# Fitting a helical minibinder to a peroxiredoxin

A binder for this site has to cover exposed hydrocarbon while accommodating the charges and backbone groups beside it. On the target, a thioredoxin-dependent peroxiredoxin from Gammaproteobacteria, L125, L128, F130 and several prolines lie among K56, D89, R133 and E154, and burying such charges without partners is costly.

Target sequence: MRFIFTLMLSLSSLSLFADEWVGALAPNFSLKDQTGKIHQLQDYQGQWLVVYFYPKDKTPGCTTEAKNFRDSLAEFSKLHTKIVGVSIDSVESHKEFSQMHDLNFPILADDEKKMSTNYKTLMSLGPLSFSKRESFVIDPMGNIVKHYPDVNAESHFQQILNDLPALQKL

Starting design: MAELLKDPEDRKTAENIEAAIKILREMEEKLNARVDELKNSGDRKLYHAILEMREYNAIFKKQLEELLPKYVKAALEREAQ

Modelled complex:
Amino acid sequence: MRFIFTLMLSLSSLSLFADEWVGALAPNFSLKDQTGKIHQLQDYQGQWLVVYFYPKDKTPGCTTEAKNFRDSLAEFSKLHTKIVGVSIDSVESHKEFSQMHDLNFPILADDEKKMSTNYKTLMSLGPLSFSKRESFVIDPMGNIVKHYPDVNAESHFQQILNDLPALQKL
Amino acid sequence: MAELLKDPEDRKTAENIEAAIKILREMEEKLNARVDELKNSGDRKLYHAILEMREYNAIFKKQLEELLPKYVKAALEREAQ
């Protein structure tokens, strides 16, 4: 019995070293941004896309992360890369958050939690939930080429900028 | 707020929500103190991990603080039927 449990634990540890997302097709989405405009994954075909999930509008970490992406948008554009933020907050909350900080990129309202569920970023405790701070880089053909499961809100924009040139050569 | 409810099961549920809010408030105080201790430390990875835990804790606390009055209102409406 202990030998079987030890073996199962070892297999679990091995699978933790493999990122199951890389090489997979990105899950579809169809969500409104802060202006009510609908964004779908297919709208980004032919472009590089960063999808960053975050827990909640207006918190200090989420504000820092959004402002850093706002301020770096030109550098991402030079790398042919679009930025999209996602949380389970409403369109109305995103409108307020975007206006408060002059956010110049789409923030998608996943208020039905479908996108966060499909990307496996949803953290739930009973009736309570929010999307974890995780990011995905999606290539022009719709494949996930990088997953960031443990994001530092202050430096994440630079981490992605540093990674993008190598990812784009694949 | 739980004391407003006559149904014992509804009151117990509201009391559990109130207790959870209290625990999250106590954890917020501990996380604030930990952030202050780590702010100038050389362990930036730990510092940012504690900041993230504080943010998640605050989100759950606010969600429960919003849930409690909605739960109590719905329970009072059931008692009035």

The 81-residue binder meets this surface with its second helix. Every edit is made to the binder, on the best design so far, and is judged against that design. All structures and binding changes described here come from computation, and none has been checked by measurement.

## Round 1

The edits L51→A + A58→V replace residues that have no steady contact with the target. Predicted binding is improved, and both are carried forward.

A51 still makes no lasting contact, but V58 rests against target T59 and P60. Elsewhere, binder Y47 gains a hydrogen bond to target E154, and binder R54 and K62 reach target P60 and K56, respectively. Binder E52 loses its salt bridge to target R133, while binder H48 and E55 lose packing against target N152 and T59. Valine plausibly fills space that alanine left empty, though neither edit can be credited alone.

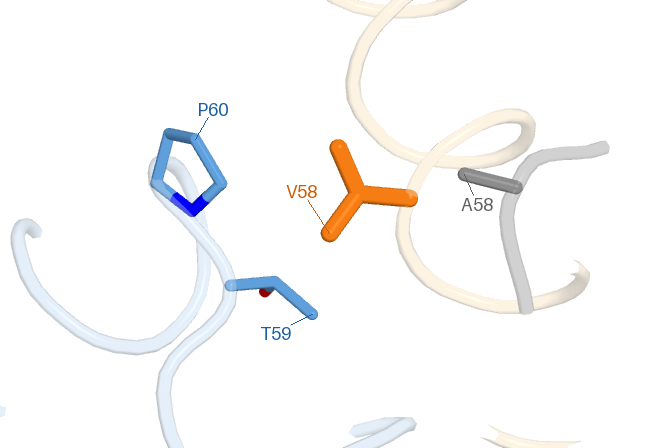
Binder A58→V beside target T59 and P60, with the old side chain gray, the new one orange and target residues blue. Here and below, any dashes link polar atoms that lie close in one sampled model; the text goes by what most predictions agree on, which may be fewer bonds.

## Round 2

In K62→Y + E66→Y, the binder's lysine lies along target K56, K58 and T59, and its glutamate forms a salt bridge with target K56 near the like charge of target D89.

The result is expected to be a much weaker binder, and no reliable bound arrangement emerges. The lost salt bridge or the bulk of two rings could be responsible.

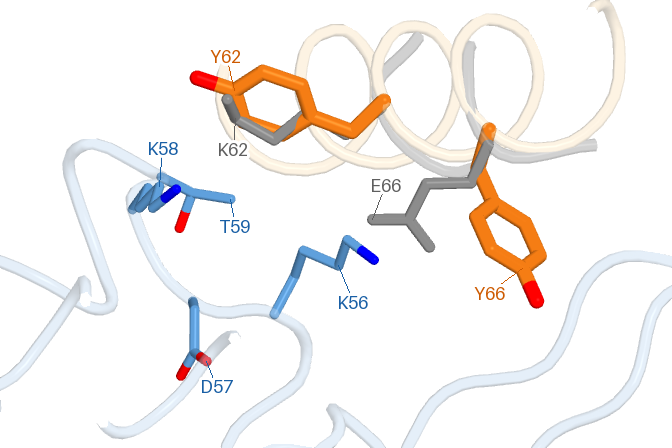
Binder K62→Y + E66→Y with target K56, D57, K58 and T59.

## Round 3

Next comes V58→W + F60→Q. Binder V58 touches target T59 and P60, while binder F60 lies against target L125 and F130.

This pair is predicted to be severely damaging, leaving the binder's placement uncertain. Tryptophan may crowd its spot, and polar glutamine is probably a poor cover for a hydrophobic patch.

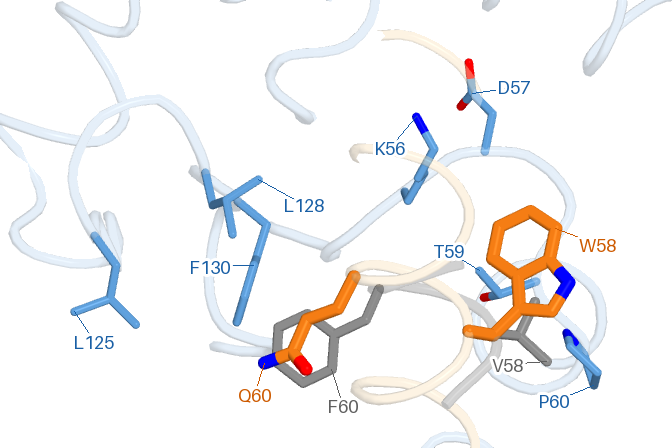
Binder V58→W + F60→Q with target residues including T59, P60, L125 and F130.

## Round 4

Y47→F + E66→A alters the tyrosine that touches and hydrogen-bonds to target E154, and the glutamate paired with target K56.

The design comes out far behind in the prediction, without a dependable model of the complex. Each edit removes a polar group that had a partner, so either loss could matter.

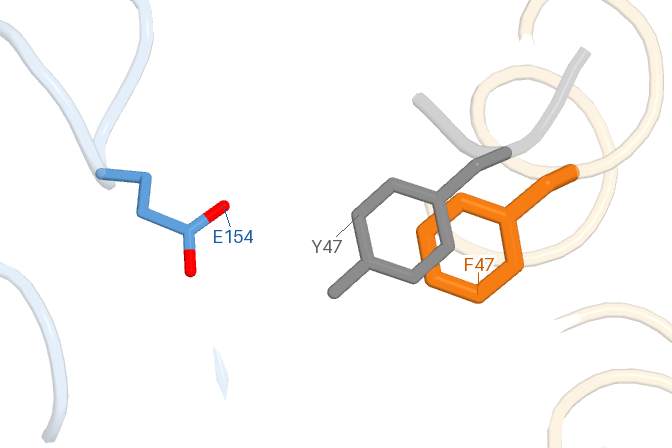
Binder Y47→F beside target E154.

## Round 5

K62→M changes only the binder lysine that runs past target K56, K58 and T59. The edit is expected to enhance affinity and is carried forward.

M62 touches just target K56, so the gain does not come from wider contact. More likely, methionine keeps a long, flexible chain while removing a positive charge from beside the target's lysines.

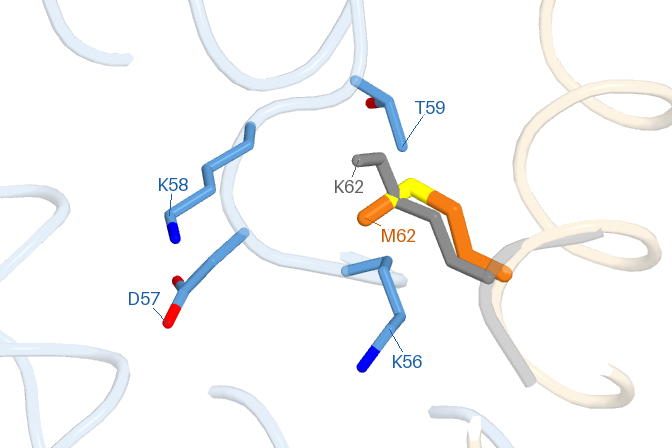
Binder K62→M with target K56, D57, K58 and T59.

## Round 6

L64→F puts a ring in place of a leucine that touches target L128. Predicted binding is essentially unchanged, and leucine stays.

F64 meets the same target residue, suggesting that the extra bulk fits but finds little more to cover.

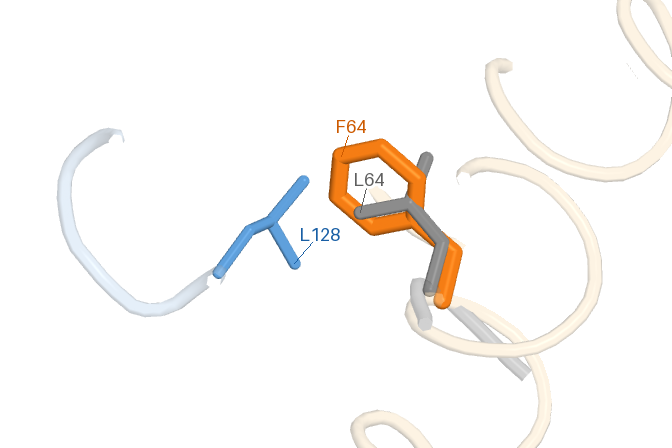
Binder L64→F beside target L128.

## Round 7

Before M62→W + L67→R, the methionine contacts target K56 and the leucine contacts target P127. Together the edits are expected to reduce affinity sharply.

W62 spreads across target K56, K58 and T59, and R67 still reaches target P127. Binder V58 loses target P60, and binder E66 is no longer close to target D89. The large ring may shift the helix, or arginine's charge may suit a nonpolar contact poorly. Touching more residues is no guarantee of a better prediction.

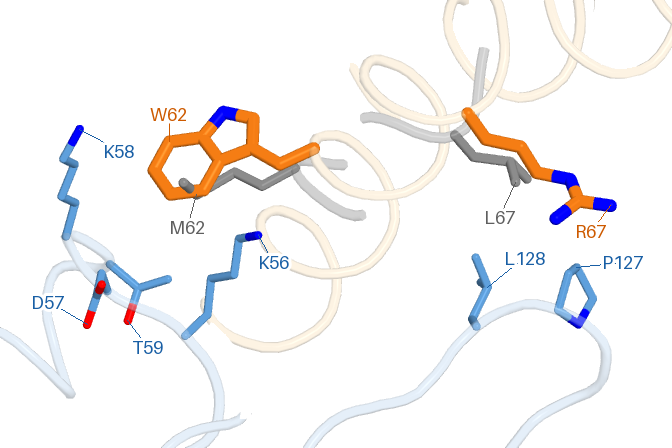
Binder M62→W + L67→R with target residues including K56, K58, T59 and P127.

## Round 8

E55→R reverses a charge. Binder E55 hydrogen-bonds to target T59 and the backbone of target G61 and C62, lies against that glycine, and forms a salt bridge with target R133.

Predicted binding is greatly reduced, and the binder cannot be placed with confidence. Backbone NH groups and a nearby arginine are natural partners for a carboxylate. An incoming arginine cannot accept those hydrogen bonds and would probably be repelled by target R133.

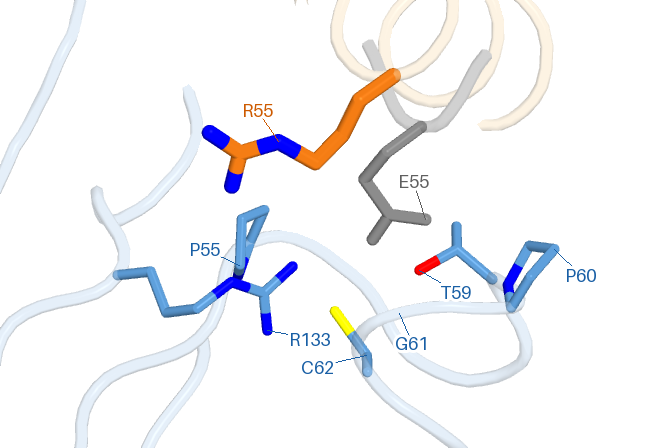
Binder E55→R with target P55, T59, P60, G61, C62 and R133.

## Round 9

L67→F enlarges the binder residue resting on target P127. The change is predicted to be tolerated, with no clear gain, so L67 is retained.

The ring keeps that contact, and either hydrophobic shape seems adequate here.

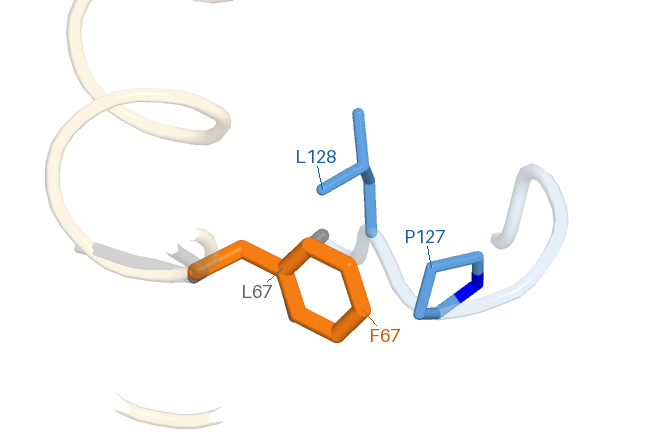
Binder L67→F with target P127 and L128.

## Round 10

L64→I + E66→V replaces the leucine against target L128 and the glutamate bridging to target K56. This variant is expected to be a far weaker binder.

I64 only grazes target L128, V66 has no lasting partner, and binder F60 loses target F130. Both new residues branch near the backbone, which can shorten reach and disfavor a helix. Every design lacking E66 fares badly in the prediction, hinting that its salt bridge matters, but each also carries another edit.

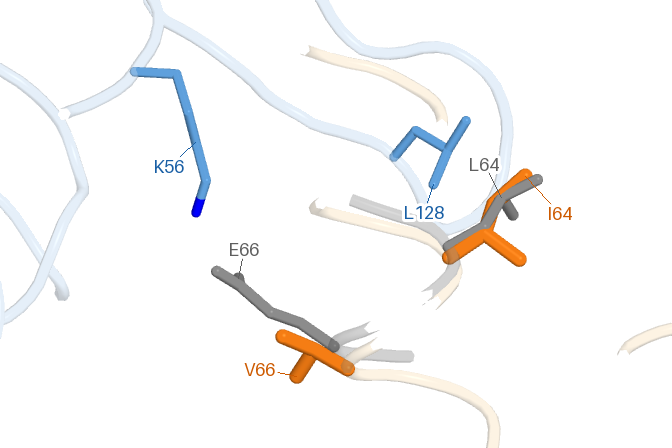
Binder L64→I + E66→V with target K56 and L128.

## Round 11

I59→H changes the binder residue nestled against target P55 and F130. It is predicted to be highly damaging.

H59 keeps both neighbors and adds target K56. However, binder Y56 and F60 both lose target F130, with F60 now touching target L128, and binder Y47 loses its packing against target E154. A flat, polar ring appears to unsettle the hydrophobic cluster.

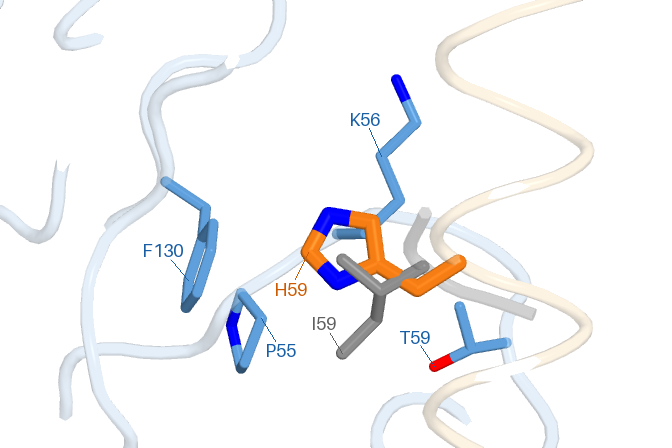
Binder I59→H with target P55, K56, T59 and F130.

## Round 12

I59→L swaps that same isoleucine, against target P55 and F130, for its isomer. The design comes out about level in the prediction, and I59 stays.

L59 touches target P55, K56 and F130, just as histidine does. The contrast suggests that aliphatic character matters here more than exact branching.

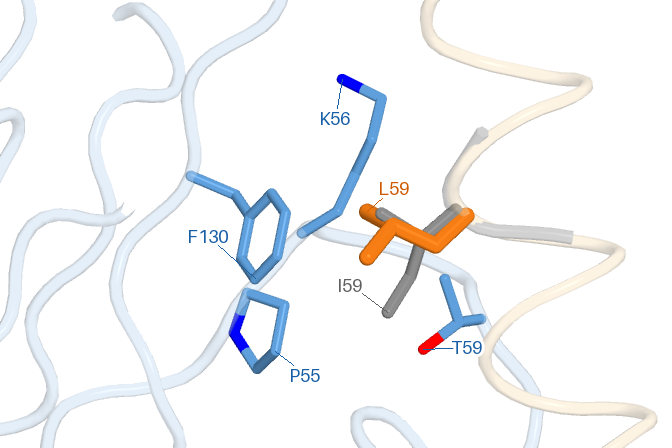
Binder I59→L with target P55, K56, T59 and F130.

## Round 13

Y56→W enlarges a binder ring lying against target F130. Predicted binding is largely unchanged, so tyrosine remains.

W56 keeps that contact and also reaches target M123. There seems to be room for either aromatic residue, but the extra reach brings no evident benefit.

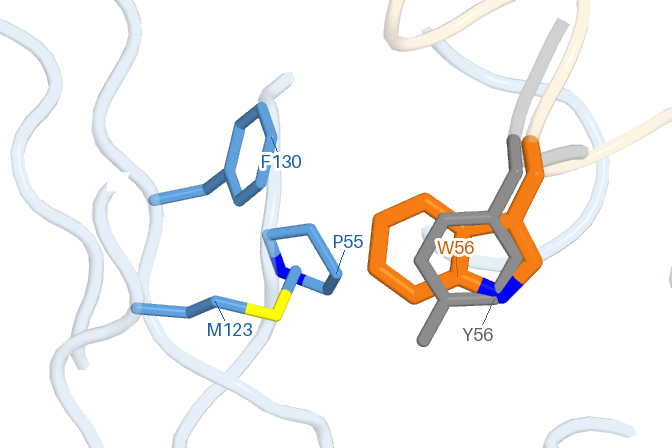
Binder Y56→W with target P55, M123 and F130.

## Round 14

R54→Y replaces the arginine that leans on target P60. The edit is expected to reduce affinity.

Y54 still meets the proline, while binder Y47 loses its packing against target E154. A rigid ring may adjust less easily than arginine, though the contacts leave the cause unclear.

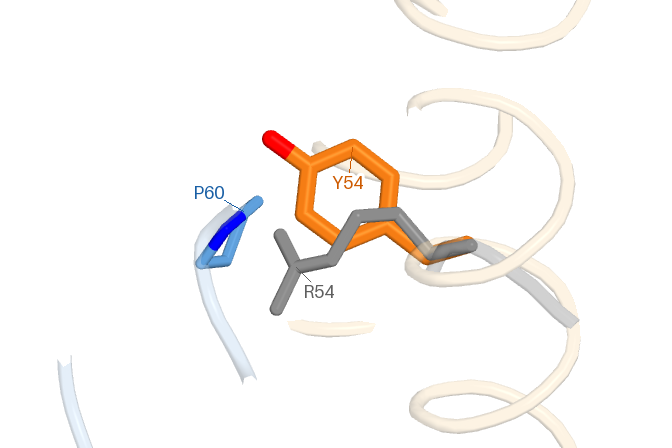
Binder R54→Y beside target P60.

## Round 15

V58→I + L64→S alters the valine on target T59 and P60 and the leucine on target L128. This design comes out behind in the prediction.

I58 keeps valine's contacts, whereas S64 scarcely reaches target L128. Lost hydrophobic cover is the likelier cause, but isoleucine is not tested alone.

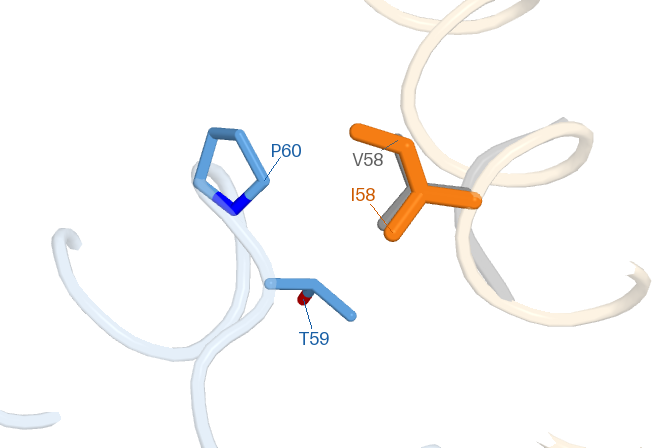
Binder V58→I with target T59 and P60.

## Round 16

V58→N + M62→N puts amides where valine touches target T59 and P60 and methionine touches target K56. Predicted binding is strongly reduced.

Neither asparagine holds a steady contact. Binder Y47 loses target E154 and binder R54 loses target P60, while binder H48, E52 and E55 gain contacts with target E154, R133 and T59, respectively. The interface thus drifts toward its starting pattern, perhaps because short polar side chains cannot replace the nonpolar packing.

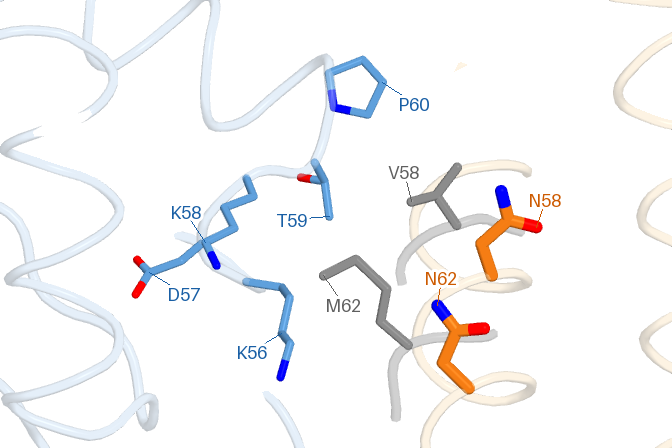
Binder V58→N + M62→N with target K56, D57, K58, T59 and P60.

## The resulting design

The best design overall comes from round 5 and carries L51→A + A58→V + K62→M. Its interface is modelled with confidence, and it is expected to be a much stronger binder than the starting design.

Final sequence: MAELLKDPEDRKTAENIEAAIKILREMEEKLNARVDELKNSGDRKLYHAIAEMREYNVIFKMQLEELLPKYVKAALEREAQ

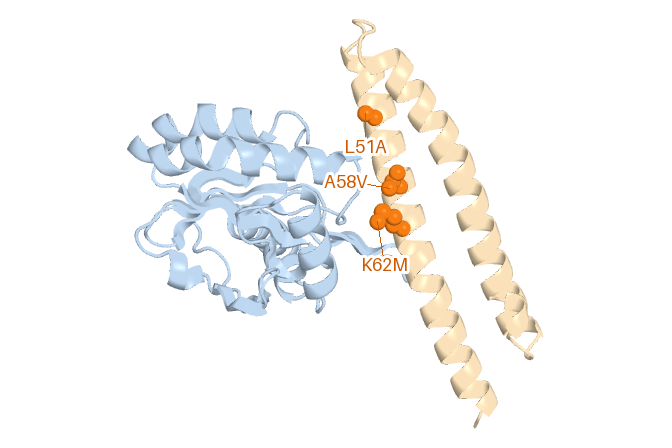
The final complex, with the target pale blue, the binder pale orange and the side chains that differ from the start shown as orange spheres.

## What this target wants

The predictions favor a helix with a carboxylate anchor beside a hydrophobic face. Binder E55 supplies the anchor, engaging target T59, R133 and the backbone of G61 and C62. Binder Y56, I59 and F60 cover target P55, L125 and F130, with an aromatic residue suiting position 56 and an aliphatic one suiting 59. Leucine or phenylalanine serves at binder positions 64 and 67, against target L128 and P127.

Along target K56 to P60, the predictions favor uncharged methionine at binder position 62 and arginine over tyrosine at 54. Compact, nonpolar valine at 58, alongside A51, is also favored, though on evidence from paired edits. Binder Y47 and E66 look worth keeping for target E154 and K56, with the same caveat. Binder Q63 hydrogen-bonds to the backbone of target S129 but is never varied.

The predictions argue most directly against reversing the charge at binder position 55 or placing histidine at 59. Paired edits also counsel against bulky rings or short amides at 58 and 62, and against polar replacements on the hydrophobic face.